The target is a bacterial DUF2188 domain-containing protein: MPAQERPKLKVYEVAPDPKGGWRGAALGSSRAVAKGATKELVVKRTISAAKRQPAASVRIKGRDGRVQEERTYPRRADPSSSSR

The starting binder is a nanobody, numbered sequentially along its chain: EVQLVESGGGLVQPGGSLRLSCAASGSTSGINAKAWYRQAPGKGRELVAGIQSSGSTDYADSVKGRFTISRDNAKNTLYLQMNSLRPEDTAVYYCAFIAVNYAELYIDIYWGQGTLVTVSS

All structures and binding outcomes described here are computed predictions rather than measurements.

## Step 1: Position 105

The first substitution, L105→I, lies in the binder's CDR3 loop, where the leucine forms a backbone-to-backbone hydrogen bond with target L9. With it in place, the binder is predicted to bind less well, and the parent sequence stands. No reliable pose emerges. Isoleucine has the same backbone groups, so the bond alone does not explain the loss.

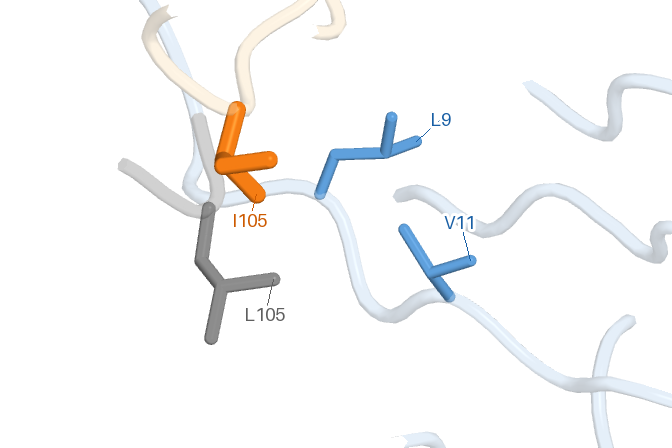
L105→I beside target L9 and V11, with the old side chain gray, the new one orange and target residues blue. Throughout, dashed lines are the polar contacts of just the one model drawn; only those that persist from model to model count as bonds in the text.

## Step 2: Positions 106 and 108

Y106→A/D108→S alters two CDR3 residues. The tyrosine rests against target R6, while the aspartate forms a salt bridge with R6 and a hydrogen bond with target Q4. Predicted binding falls, and the pair is dropped. The complex cannot be modelled with confidence. Both partners of R6 change at once, so neither substitution can be singled out.

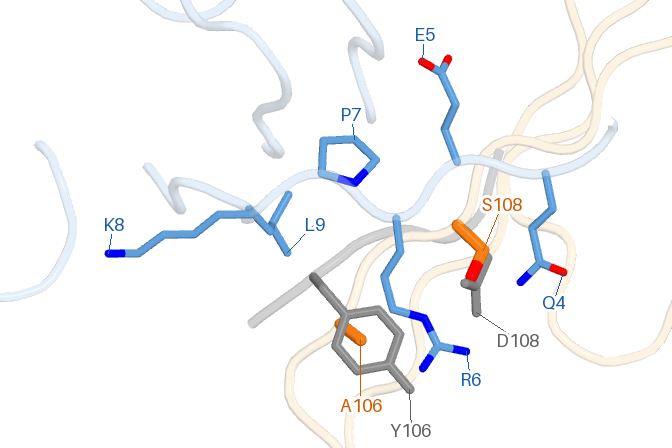
Y106→A/D108→S laid onto the earlier design's pose, with target Q4 through L9.

## Step 3: Position 102

Y102→E replaces a CDR3 tyrosine that lies against target strand residues L9, V11, S57, R59 and E70, hydrogen bonding to S57 and E70. The substitution is a loser for predicted binding and is set aside. Its pose is uncertain, but glutamate probably covers the nonpolar L9 and V11 poorly and may repel E70.

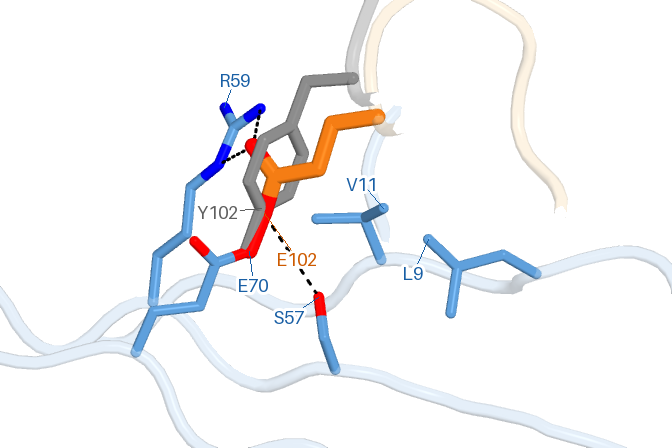
Y102→E among target L9, V11, S57, R59 and E70.

## Step 4: Positions 52 and 108

In Q52→D/D108→W, the CDR2 glutamine touches target R71 and hydrogen bonds to the backbone of T72, while the aspartate engages target Q4 and R6. Should this pair be adopted, the target is expected to be held far more weakly, so the parent sequence stays. No dependable pose results. Shortening residue 52 and removing the charge at 108 could each contribute.

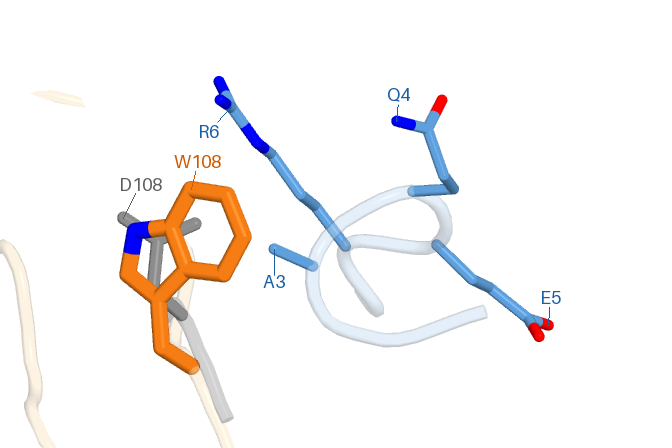
D108→W near target A3, Q4, E5 and R6.

## Step 5: Position 109

I109→T changes a CDR3 residue that contacts target P7, P74 and R75 and pairs its backbone with that of E5. With threonine in place, the modelled binder binds better, and it becomes the parent sequence.

T109 itself makes no persistent contact, and the binder loses the contacts of I107 with target P7 and the bond from D108 to target Q4. However, framework residues Y37, R45 and L47 gain hydrogen bonds to the backbone of target R75, D78 and R76, respectively. The smaller side chain may let that target loop settle against the framework.

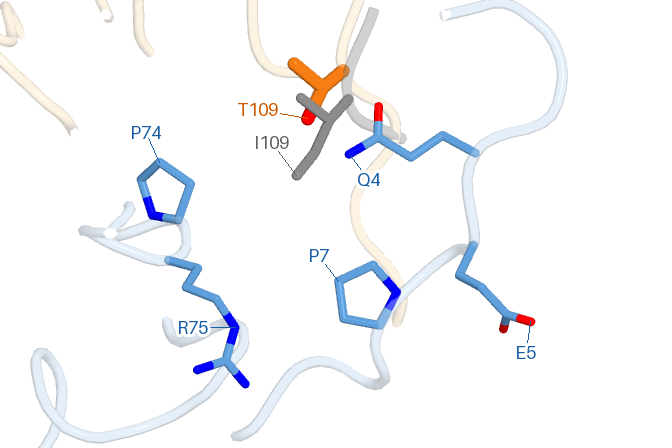
I109→T with target Q4, E5, P7, P74 and R75.

## Step 6: Position 105

L105→G removes the side chain from the residue whose backbone bonds to target L9. Computed binding drops sharply, and leucine stays. There is no trustworthy pose to inspect. Glycine's flexibility may make the conformation needed for backbone pairing harder to maintain.

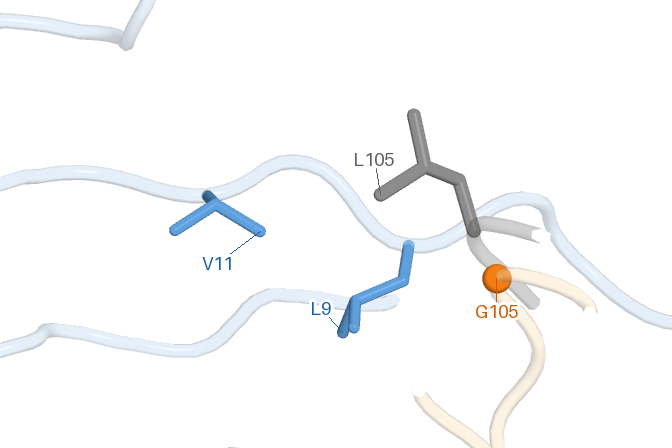
L105→G beside target L9 and V11.

## Step 7: Positions 105 and 106

L105→G/Y106→L changes both the backbone partner of target L9 and the ring lying against target R6. The pair loses heavily in predicted binding and is discarded. Again the pose is unresolved. Since glycine alone causes a large loss, this step says little about leucine at 106.

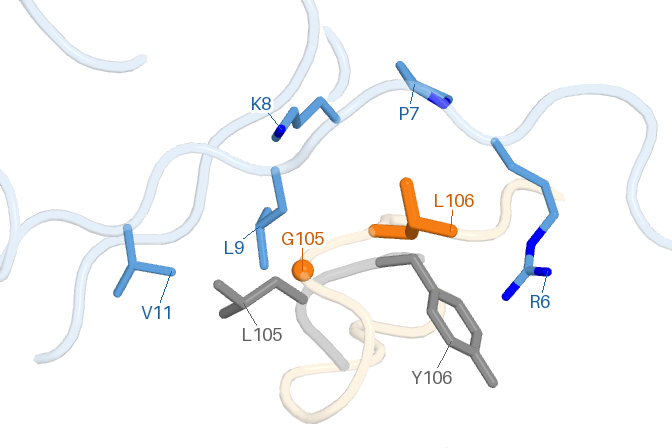
L105→G/Y106→L with target R6, P7, K8, L9 and V11.

## Step 8: Position 105

L105→Y puts an aromatic ring on the residue that pairs with the backbone of target L9. The prediction is a much weaker hold on the target, leaving the parent sequence unchanged. The model finds no convincing arrangement. With smaller, larger and differently branched residues all faring worse, leucine's particular shape may support this part of CDR3.

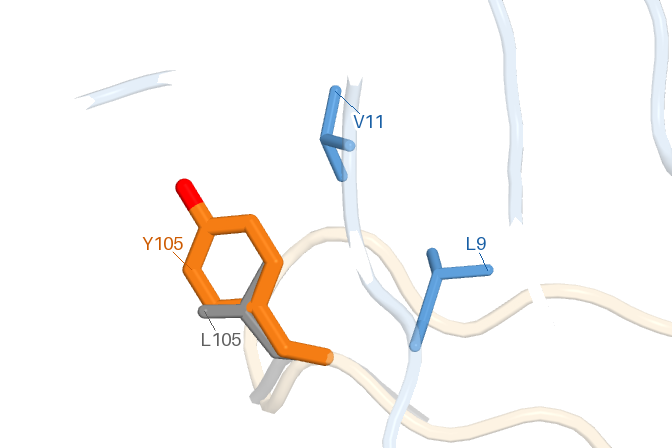
L105→Y beside target L9 and V11.

## Step 9: Position 106

Y106→R exchanges the tyrosine against target R6 for a positively charged residue. So modified, the binder is expected to bind worse, and tyrosine is retained. The arginine still touches R6, but brings two like charges close together. Repulsion in this arrangement plausibly outweighs the contact.

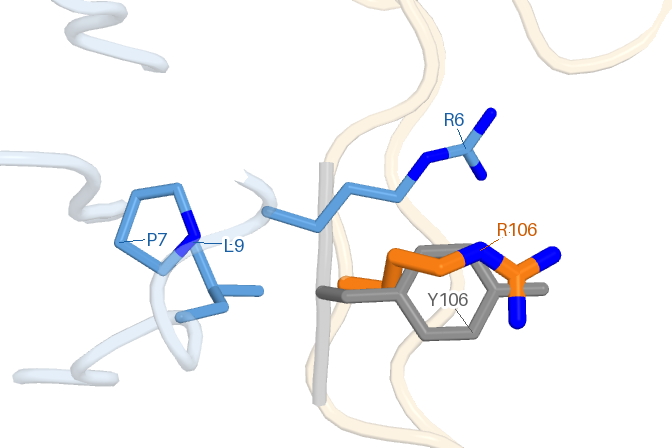
Y106→R near target R6, P7 and L9.

## Step 10: Position 105

L105→I is now made in the parent sequence carrying T109, where leucine still shares a backbone hydrogen bond with target L9. Predicted binding falls steeply, and the substitution is rejected. As in step 1, no reliable pose appears. The two residues are isomers, so shape, perhaps branching next to the backbone, seems to matter more than hydrophobicity.

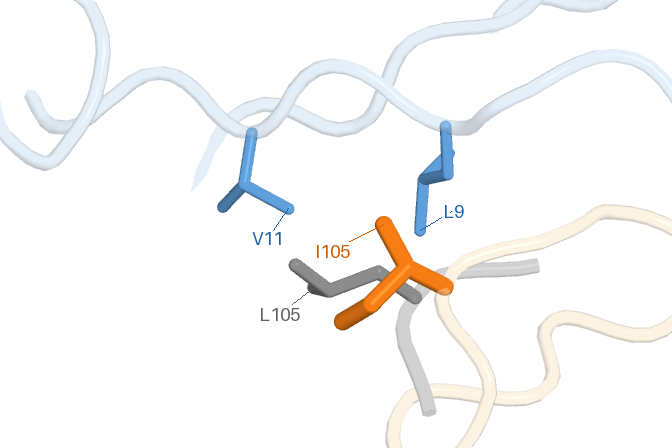
L105→I with target L9 and V11.

## Step 11: Position 98

I98→W enlarges a residue near the base of CDR3 that rests on target P74. This is a major setback for modelled binding, and isoleucine remains. The binder cannot be placed with confidence. Aromatic rings often stack well on proline, but tryptophan's double ring may be too large for this space.

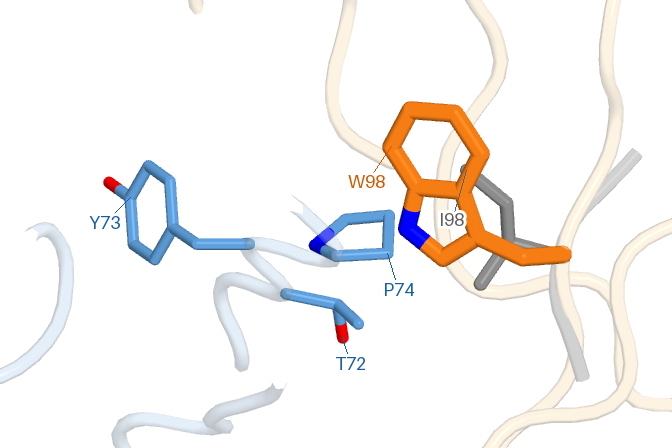
I98→W beside target T72, Y73 and P74.

## Step 12: Position 106

Y106→I substitutes a branched aliphatic side chain for the ring against target R6. Were it adopted, the target would be held far more weakly according to the prediction, so it is not kept. No clear pose is obtained. Isoleucine may lack the reach and flat surface needed to lie along an arginine.

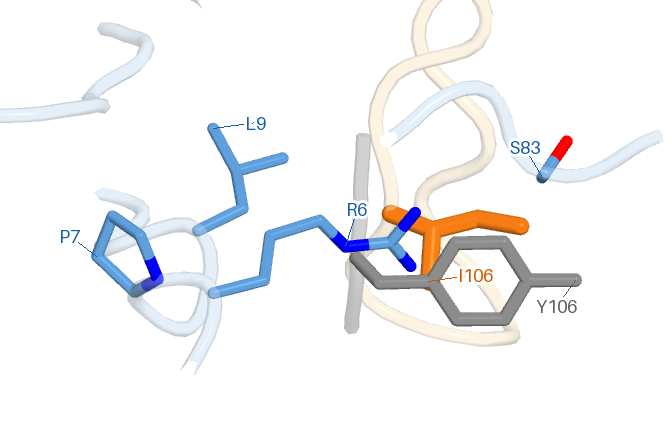
Y106→I with target R6, P7, L9 and S83.

## Step 13: Position 107

I107→L rearranges a CDR3 side chain that touches target A55 and P74. With leucine in place, the binder is predicted to bind far better, and this becomes the parent sequence.

L107 keeps both contacts and adds target L9 and T72. Moving the branch one carbon farther from the backbone apparently lets the same atoms fit better into the largely nonpolar patch between these residues.

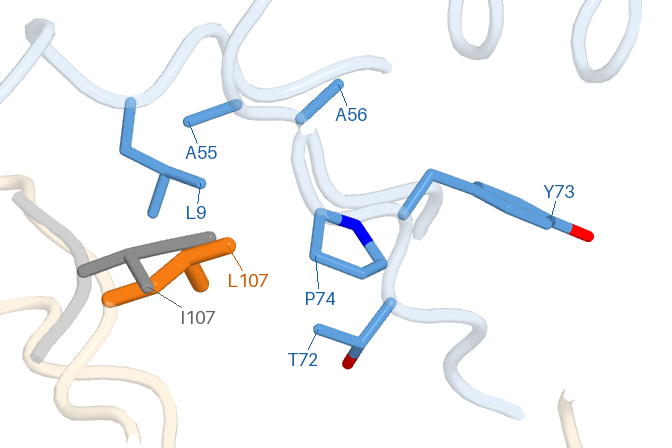
I107→L among target L9, A55, A56, T72, Y73 and P74.

## Step 14: Positions 54 and 102

S54→H/Y102→H introduces two histidines. The CDR2 serine touches and hydrogen bonds to target E69. The tyrosine covers target L9, V11, R59 and E70 and bonds to S57 and E70. Computed binding declines, and neither substitution is carried forward.

H54 touches E69 without the hydrogen bond, and H102 retains only the bond to E70. The lost packing at 102 echoes step 3, although either histidine could be responsible for the decline.

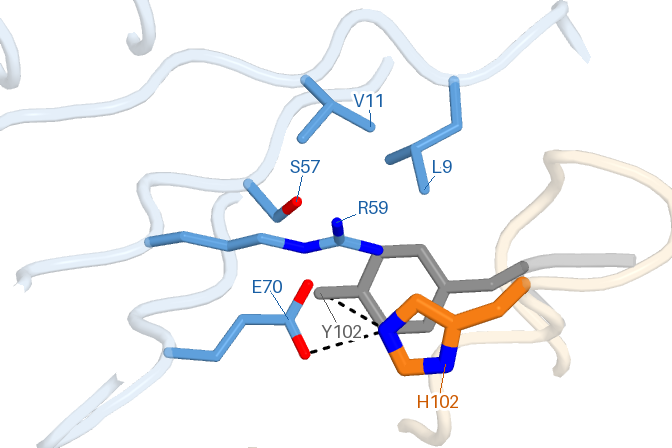
Y102→H with target L9, V11, S57, R59 and E70.

## Step 15: Positions 98 and 106

I98→F/Y106→R replaces the isoleucine on target P74 and the tyrosine on target R6. The pair is a winner for predicted binding, and both substitutions enter the parent sequence.

F98 keeps the P74 contact, while R106 lies against R6 and hydrogen bonds to its backbone. Binder E104 gains a salt bridge with R6, and binder V2 and L107 gain backbone bonds with target M1 and P7, though L107 loses touch with L9. The new bonds around R6 may offset the repulsion suspected in step 9. Neither substitution is tested alone in this background, so the credit belongs to the pair.

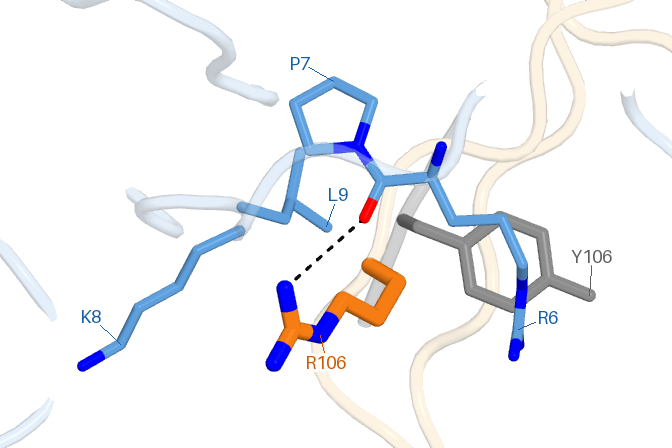
Y106→R near target R6, P7, K8 and L9.

## Step 16: Position 109

T109→M lengthens a residue that by now touches target E5 and makes backbone hydrogen bonds with Q4 and E5. With methionine, the target is expected to be held about equally tightly, and threonine stays.

M109 preserves these interactions and reaches target P7 and P74. Binder R45 gains contact with target D78, while binder W111 loses its packing against E5. The changes may simply balance out.

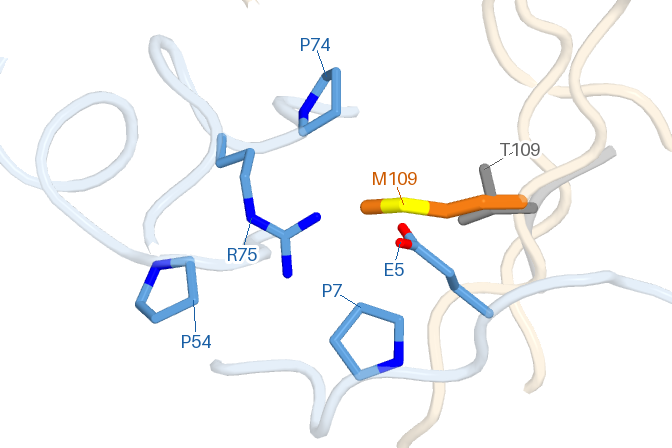
T109→M with target E5, P7, P54, P74 and R75.

## Step 17: Position 108

D108→S removes the aspartate that touches target A3 and forms a salt bridge with R6. With serine in place, the modelled binder binds much worse, so aspartate is kept.

S108 still hydrogen bonds to R6, but binder L107 loses target T72, and binder T109 loses both its backbone bond and its packing with target E5. The charge pair therefore seems to anchor the neighboring stretch of CDR3 in a way a neutral bond cannot.

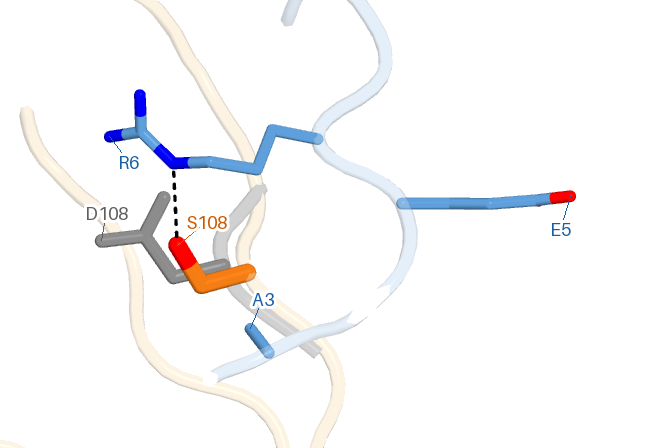
D108→S near target A3, E5 and R6.

The best design overall carries I98→F/Y106→R/I107→L/I109→T and is predicted to bind far better than the starting nanobody, with a confidently modelled interface: EVQLVESGGGLVQPGGSLRLSCAASGSTSGINAKAWYRQAPGKGRELVAGIQSSGSTDYADSVKGRFTISRDNAKNTLYLQMNSLRPEDTAVYYCAFFAVNYAELRLDTYWGQGTLVTVSS

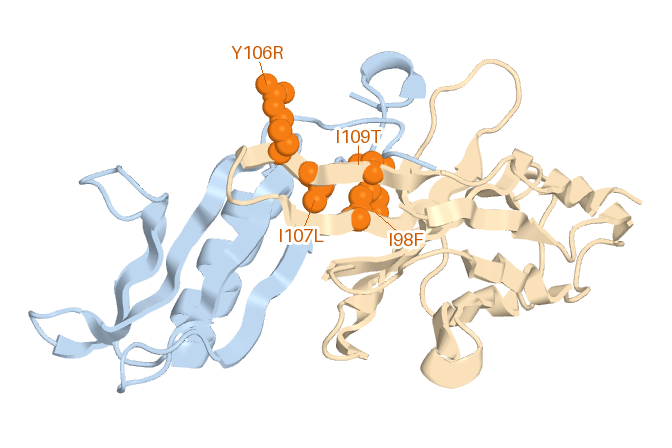
The whole final complex, with the target pale blue, the binder pale orange and side chains that differ from the start as orange spheres.

The predictions favor a binder whose CDR3 runs alongside the target's N-terminal segment, pairing backbones through positions 105, 107 and 109. Leucine is preferred at 105, and at 107, where it meets target A55, T72 and P74. Tyrosine at 102 covers target L9, V11 and R59 and bonds to S57. Target R6 is best served by a negative charge at 108, joined in the final design by binder E104. Phenylalanine at 98 and arginine at 106 are favored as a pair, and position 109 accepts threonine or methionine. Outside CDR3, binder Q52 meets target R71 and T72, D58 pairs with target K51, and the framework holds the target loop from R75 to D78.

The same predictions argue against isoleucine, glycine or tyrosine at 105, isoleucine at 106, tryptophan at 98, glutamate at 102 and loss of the charge at 108. Even exchanging leucine and isoleucine can shift predicted binding greatly, so this target appears to ask for the exact shape of a side chain as well as its chemistry.